Researcher: The target is aspartate kinase from the Terrabacteria group: MRDERIWIHGGEFLRVRVPAYLERSLQLALAGVHAPFFEHRDAGALEVVLQGSEWERIAPRFAGSTVTAGFRLVSVHPGPDSAFPARLRRALNEDGVEAALLPSFHHDHVLVRDDQLPRCLEVVRQLLSDSTAR

The starting nanobody, numbered sequentially along its chain, is: EVQLVESGGGLVQAGGSLRLSCAASGFTLSTATVTWYRQAPGKEREWVAAILSGDLIHYADSVKGRFTISRDNSKNTVYLQMNSLKPEDTAVYYCNVLVRRGVYSSIEYWGQGTQVTVSS

Co-folded model of the target and the binder:
Amino acid sequence: MRDERIWIHGGEFLRVRVPAYLERSLQLALAGVHAPFFEHRDAGALEVVLQGSEWERIAPRFAGSTVTAGFRLVSVHPGPDSAFPARLRRALNEDGVEAALLPSFHHDHVLVRDDQLPRCLEVVRQLLSDSTAR
Amino acid sequence: EVQLVESGGGLVQAGGSLRLSCAASGFTLSTATVTWYRQAPGKEREWVAAILSGDLIHYADSVKGRFTISRDNSKNTVYLQMNSLKPEDTAVYYCNVLVRRGVYSSIEYWGQGTQVTVSS
């Protein structure tokens, strides 16, 4: 199929909030975690988004972490369209898809609840199709 | 006048098969995104199969290889063929339809649901 610009990562993704005192331990553990994973730091905690299978391997070392489950990850390669992240956010919001956008240098990543994955995929597909039709 | 009707549910023994239908009247399914959801008692609703515009098909991991979704535009109907049924497949199955109305908008339709019960 012509979905080379859309990659649906297999398996469940988790959002994990790790206590700040475990940050060094987490950095060591993440050296062995397979991509993709995403880190976000704030004043009170470190959040990591990663595959459930990867978390299962390291979780015993991180008692006290809060795990939110039930996500899927979609990576999108929009090409040279610098406005794509804004258009994607707008389209997802207007269609009622609750998603986190996790941008990287070459990709836009969408973390979405599993039950909204089909709706999310249709939004992404339509946006990419509109850009191509130009 | 706009209707979305699921049918084909019933009681079947483990290992059996059922074919669910989602038929639309008053609007067309040919370019719609159609998703089958299921909800077992006490559980959250989950999607199992979807056919997107352009006939791109996706399955949840729990049903991949056992369920097949298809679209018959001449009958304005989407089917879910369920093979090798397990007791864990017991649920009310709902058809969800998204019809695009513009670049950033869609209309959502839900059917009333059809019961599937798989006994061991």

Modeller: All structures and binding effects discussed here are computed predictions, not measurements.

Researcher: Does Leu52Phe/Arg100Tyr make the binder stick better?

Modeller: No, predicted binding is far worse. In the starting binder, Leu52 in CDR2 rests against target Leu121, Glu122 and Arg125, while Arg100 in CDR3 forms a salt bridge with target Asp95. The variant has no reliable pose. Extra bulk or lost charge could be responsible, but the substitutions cannot be separated.

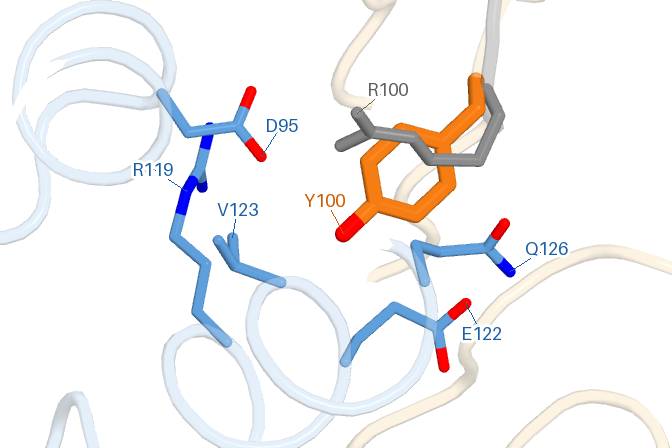
Arg100Tyr is overlaid on the earlier pose near target Asp95, Arg119 and Gln126, with the old side chain gray, the new one orange and target residues blue. In every panel, a dashed line is a polar contact in that particular model; some don't hold up in repeat predictions, and the text doesn't count them.

Researcher: Does Tyr104Trp strengthen binding?

Modeller: No, modelled binding gets much weaker. The binder's CDR3 tyrosine lies against target Arg90, Ala91 and Glu94. The larger indole may fit poorly there, though no dependable pose emerges to confirm that.

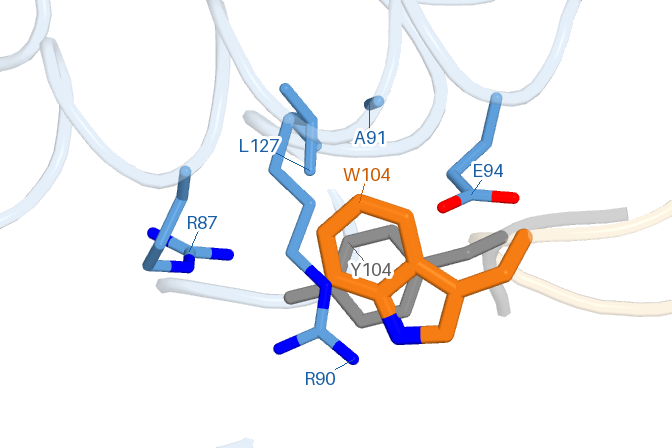
Tyr104Trp is shown with target Arg90, Ala91 and Glu94.

Researcher: With Thr35Pro/Ser105Asp, would binding suffer?

Modeller: Yes, it is predicted to suffer badly. Binder Thr35 in CDR1 meets target Pro118, and Ser105 in CDR3 grazes target Asp95. The variant cannot be placed with confidence. Proline might distort the binder's backbone, or aspartate might repel Asp95.

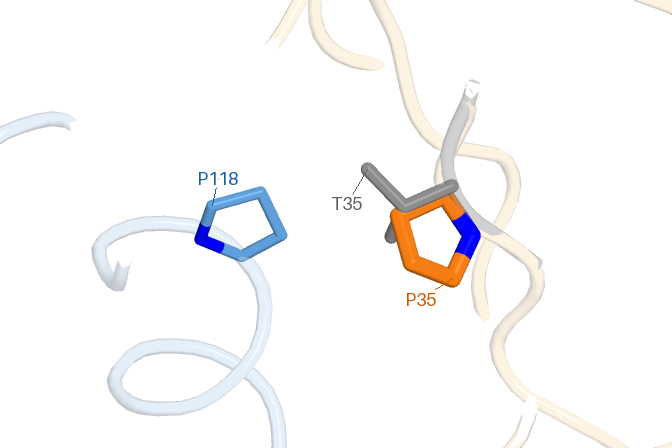
Thr35Pro is overlaid on the earlier pose beside target Pro118.

Researcher: Would Ser105Lys/Ser106Asn help or hurt?

Modeller: It helps in the prediction, and this design becomes the current lead. Binder Ser106 already hydrogen-bonds to target Asp95. Asparagine keeps that link, packs against Asp95, and adds a backbone hydrogen bond to it and a hydrogen bond to target Gln126, plausibly because its amide reaches further. Binder Lys105 only brushes Asp95, as serine does. Binder Arg100 also gains a salt bridge with target Asp130.

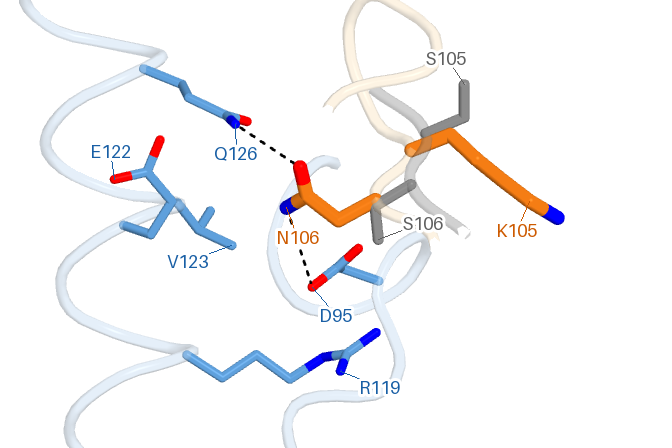
Ser105Lys/Ser106Asn is shown with target Asp95, Arg119 and Gln126.

Researcher: Does Arg101Ser/Val103Ala make the current lead stick better?

Modeller: Yes, computed binding improves, and both substitutions carry forward. In the binder's CDR3, neither arginine nor serine at 101 has a lasting target contact, and alanine at 103 gives up valine's faint touch on target Gln126. These contacts do not explain the gain.

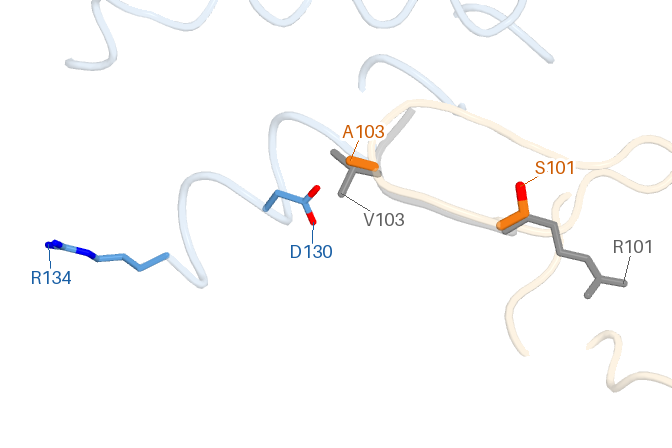
Arg101Ser/Val103Ala is shown with target Asp130 and Arg134.

Researcher: Does Leu52Trp/Asn106Ala strengthen the interaction?

Modeller: No, it is predicted to be far weaker, with no trustworthy pose. Tryptophan may crowd the target helix where leucine meets Leu121, Glu122 and Arg125. Alanine also removes the amide that bonds to target Asp95 and Gln126. Either change could account for the loss.

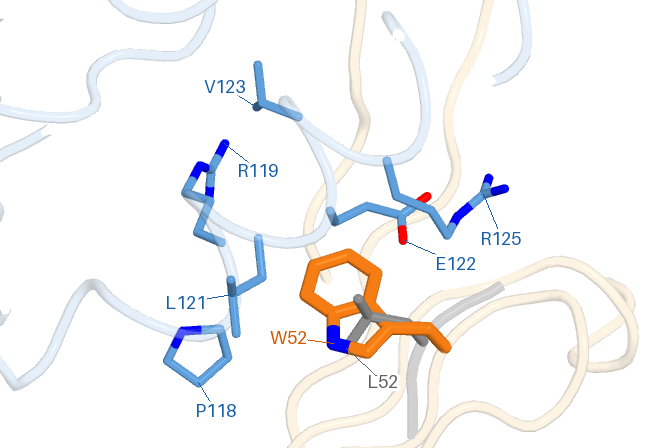
Leu52Trp is overlaid on the earlier pose near target Leu121, Glu122 and Arg125.

Researcher: Would binding suffer with Lys105Thr?

Modeller: Yes, modelled binding drops sharply. Lysine only skims target Glu94 and Asp95, whereas threonine packs against Glu94, and binder Trp47 gains a hydrogen bond to target Asp114. The contacts therefore do not explain the drop. One possibility is that lysine's positive charge attracts this acidic patch without close contact.

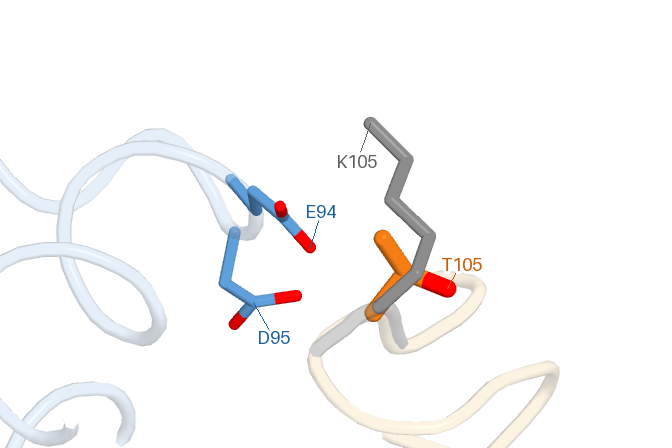
Lys105Thr is shown with target Glu94 and Asp95.

Researcher: Would Asn106Ser help or hurt?

Modeller: It hurts predicted binding. Serine retains the backbone hydrogen bond to target Asp95, but loses asparagine's packing there and its side-chain bonds to target Asp95 and Gln126. Other contacts shift, and binder Arg100 loses its salt bridge with target Asp130. This reversal isolates position 106, suggesting that asparagine contributes to the earlier paired gain.

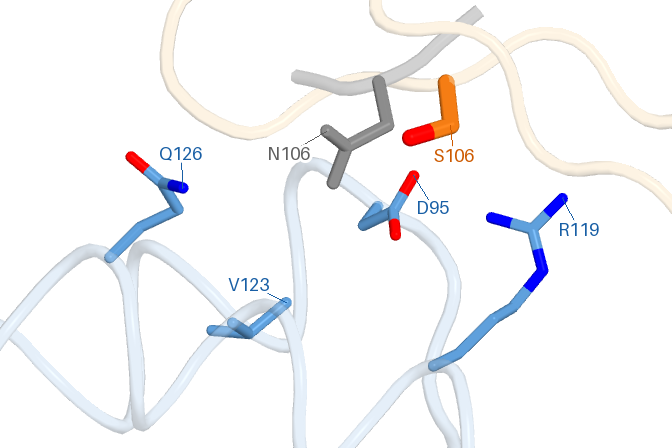
Asn106Ser is shown with target Asp95, Arg119 and Gln126.

Researcher: Does His58Tyr make the binder hold on better?

Modeller: Yes, predicted binding improves, making this the current lead. Both rings at this CDR2 position sit against target Ile8 and Leu121, and tyrosine's larger ring may cover that hydrophobic patch better. Binder Trp47 gains a hydrogen bond to target Asp114, and binder Ile57 a backbone-to-backbone bond with target Met1. The gain comes despite binder Arg100 moving near the similarly charged target Arg125.

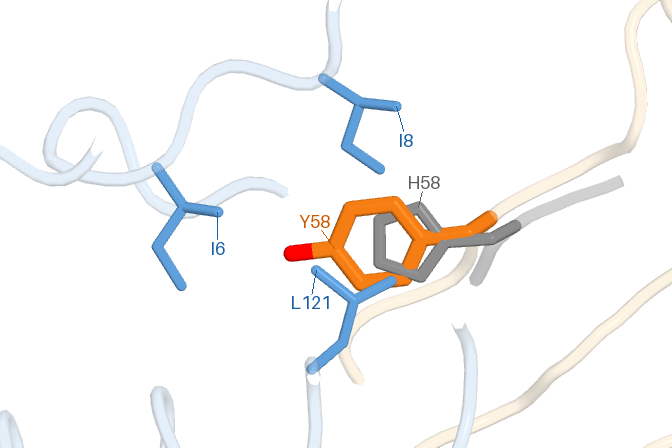
His58Tyr is shown with target Ile6, Ile8 and Leu121.

Researcher: Does Thr35Ile/Leu98Val strengthen binding?

Modeller: No, computed binding is much weaker. Isoleucine keeps threonine's contact with target Pro118 and reaches target Arg119, while the shorter valine in CDR3 loses most of leucine's contact with Arg119. Binder Thr33 and Leu52 also lose packing against target Glu122 and Arg125, respectively. Together the substitutions may unsettle the fit along this helix.

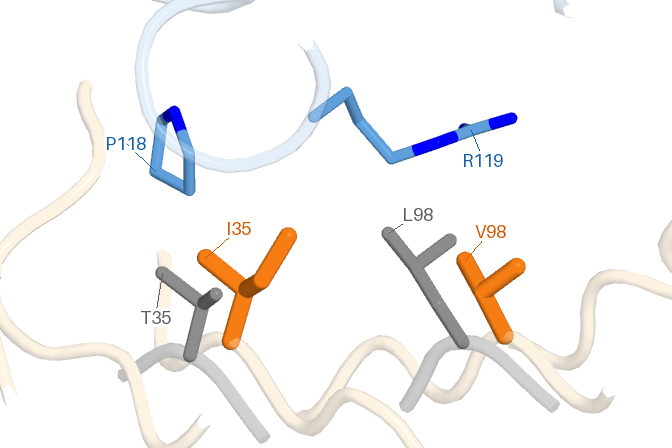
Thr35Ile/Leu98Val is shown with target Pro118 and Arg119.

Researcher: With Ile57Met/Tyr58Phe, would binding suffer?

Modeller: Yes, it is expected to suffer. Phenylalanine preserves the packing against target Ile8 and Leu121, but binder position 57 loses its backbone bond to target Met1, and neighbouring Leu56 loses contact with target Met1 and Arg125. This stretch of CDR2 seems to loosen, whether from the methionine, the missing hydroxyl or both.

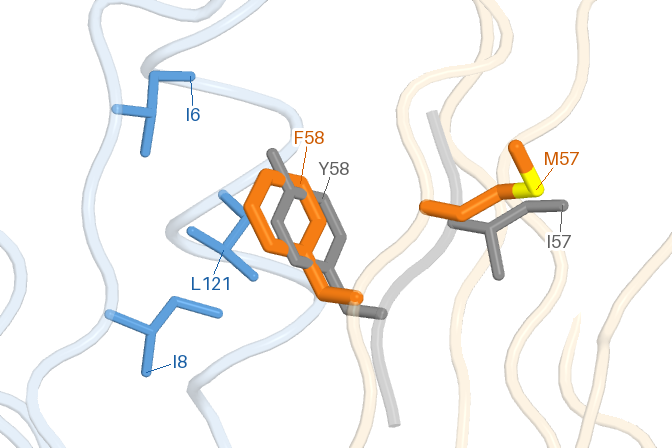
Ile57Met/Tyr58Phe is shown with target Ile6, Ile8 and Leu121.

Researcher: Would Ser53Asp/Arg100Thr help or hurt?

Modeller: It hurts greatly in the prediction. Binder Ser53 in CDR2 hydrogen-bonds to target Glu122 and Arg125. Aspartate merely leans on Arg125, perhaps repelled by Glu122. Threonine at 100 loses arginine's salt bridge with target Asp130 and most of its contact with target Gln126, so both sites give up polar interactions.

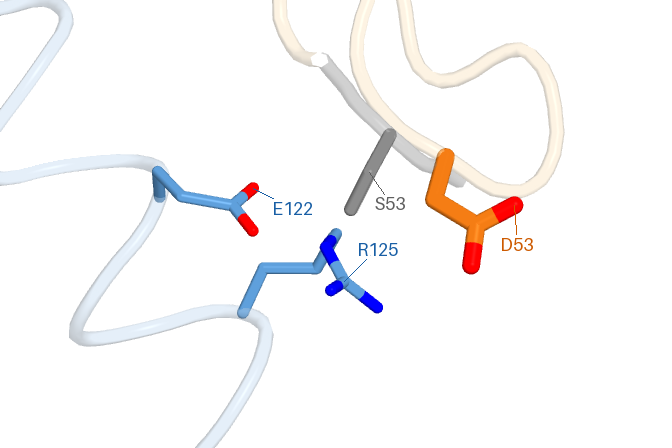
Ser53Asp is shown with target Glu122 and Arg125.

Researcher: Does Tyr58Ile/Lys105Gly make the binder stick better?

Modeller: No, modelled binding is far worse. Isoleucine keeps contact with target Leu121 but trades target Ile8 for Pro118. Glycine, like lysine, scarcely meets target Glu94 and Asp95, but it lacks the charge and makes the backbone more flexible. Neither substitution can be blamed alone.

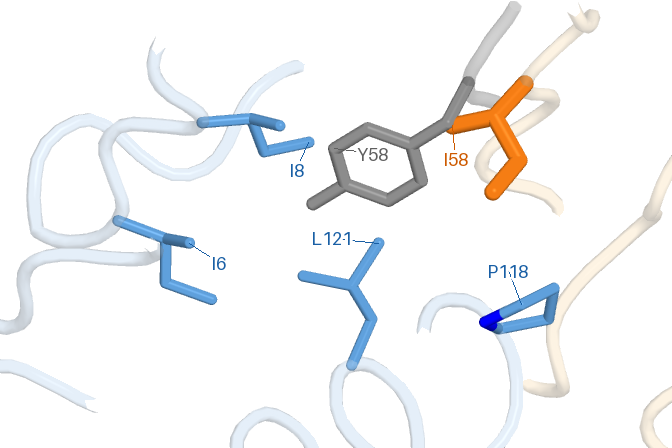
Tyr58Ile is shown with target Ile8, Pro118 and Leu121.

Researcher: Does Leu52Pro/Asn106Phe strengthen binding?

Modeller: No, predicted binding falls steeply, and the pose is uncertain. Proline may reshape CDR2 where leucine lies along target Leu121, Glu122 and Arg125. Phenylalanine adds bulk and cannot reproduce asparagine's side-chain hydrogen bond to target Asp95.

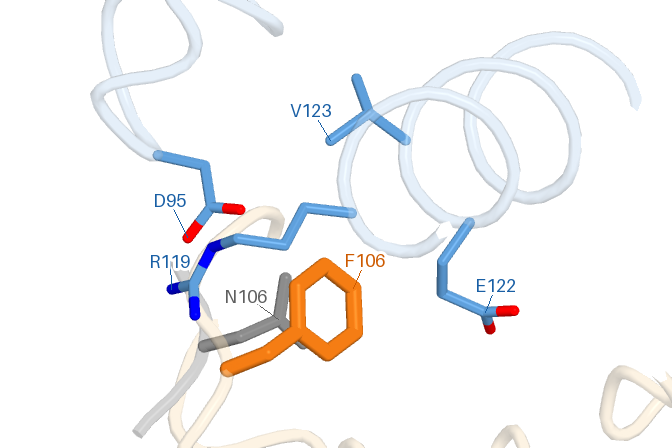
Asn106Phe is shown with target Asp95, Arg119 and Glu122.

Researcher: Would binding suffer with Tyr104Arg?

Modeller: Yes, computed binding weakens. In the current lead, tyrosine rests against target Ala91 and Leu127. Arginine loses that packing and brings its positive charge near target Arg90, which probably repels it. The backbone bond between binder Ile57 and target Met1 also disappears.

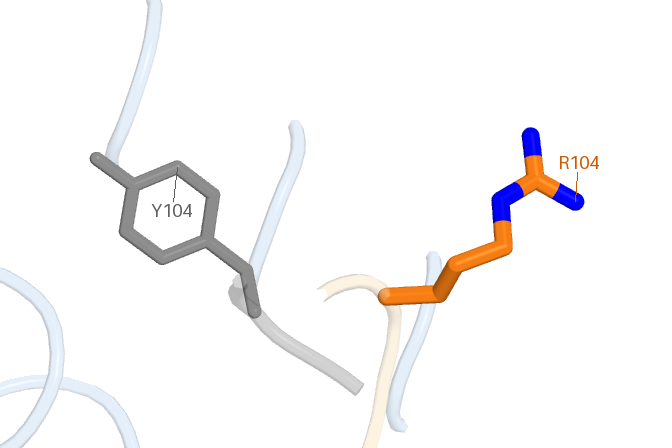
Tyr104Arg is shown with the old binder overlaid on the new pose and no target residue close enough to draw.

Researcher: Would Leu98Phe/Arg100Gly help or hurt?

Modeller: It hurts the modelled interaction. Phenylalanine keeps leucine's contact with target Arg119 and adds target Asp95, but glycine forfeits the salt bridge with target Asp130. Binder Tyr104 also comes away from target Ala91 and Leu127. The new packing apparently fails to offset these losses across CDR3.

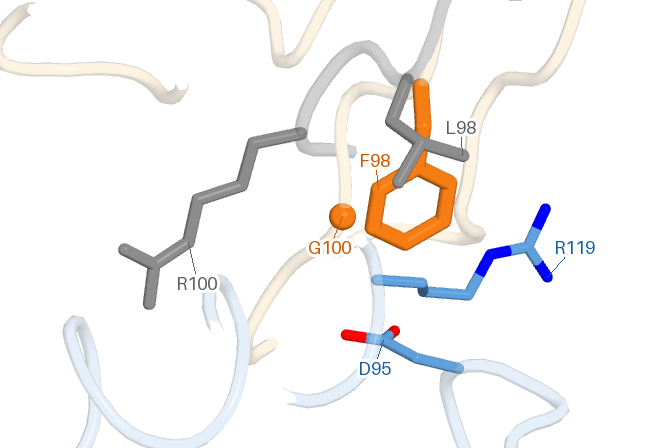
Leu98Phe/Arg100Gly is shown near target Asp95 and Arg119, with the old binder overlaid on the new pose.

Researcher: Does Arg100Gln/Asn106Ser make the binder stick better?

Modeller: No, predicted binding is far worse. Neutral glutamine loses the salt bridge with target Asp130 and only grazes target Glu122 and Gln126. Serine keeps just the backbone bonds to target Asp95 and Arg119, and the binder's framework contacts around target Asp114 and Asp115 rearrange. Asn106Ser alone costs less in an earlier lead, suggesting that replacing the arginine adds to the damage.

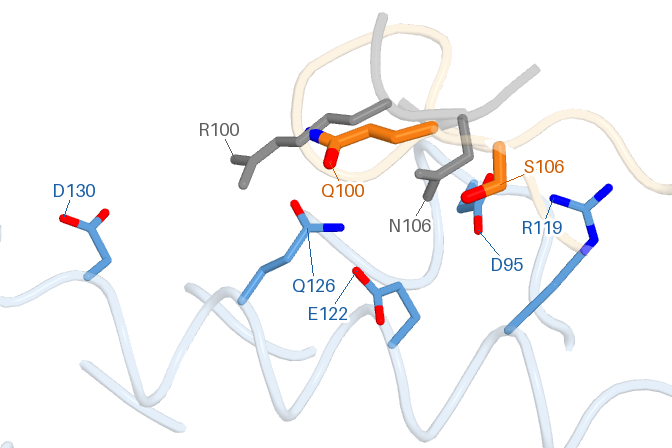
Arg100Gln/Asn106Ser is shown with target Asp95, Gln126 and Asp130.

Researcher: Which design is best overall?

Modeller: The one carrying His58Tyr/Arg101Ser/Val103Ala/Ser105Lys/Ser106Asn. It is predicted to bind far better than the start, with moderate confidence in its interface. Its sequence is: EVQLVESGGGLVQAGGSLRLSCAASGFTLSTATVTWYRQAPGKEREWVAAILSGDLIYYADSVKGRFTISRDNSKNTVYLQMNSLKPEDTAVYYCNVLVRSGAYKNIEYWGQGTQVTVSS

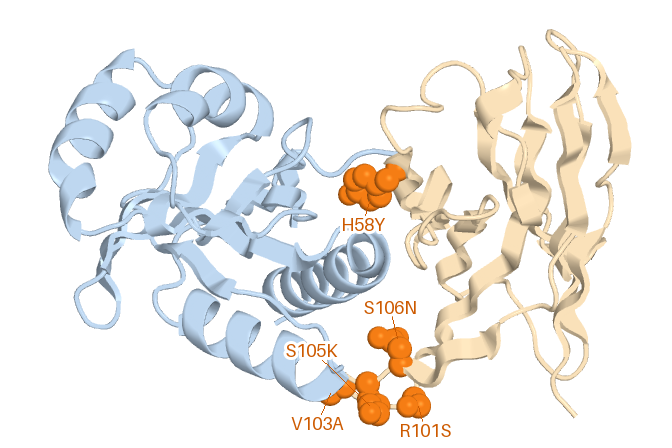
The final complex shows the target in pale blue and the binder in pale orange, with side chains that differ from the start as orange spheres.

Researcher: What does this target want from a binder?

Modeller: The predictions favor a close fit along the target helix bearing Pro118, Leu121, Glu122 and Arg125. The binder supplies small side chains at Thr33, Thr35, Ala50 and Ser53, with Thr33 and Ser53 forming hydrogen bonds, and medium hydrophobic ones at Leu52 and Leu98. Its framework aromatics, Tyr37 and Trp47, contact target Asp115 and Asp114, though neither is varied. Tyrosine at binder position 58 suits target Ile8 and Leu121.

In the binder's CDR3, the predictions favor asparagine at 106 to hydrogen-bond with target Asp95, lysine at 105 near that acidic patch, and tyrosine at 104 for packing. Arginine at 100, bridging to target Asp130, also looks useful, though the evidence comes from paired substitutions. Small residues at 101 and 103 are favored together, for no clear structural reason.

The predictions argue most directly against tryptophan or arginine at binder position 104, threonine at 105 and serine at 106. More tentatively, the paired designs discourage aromatics or proline at 52, proline or isoleucine at 35, and aspartate at 53.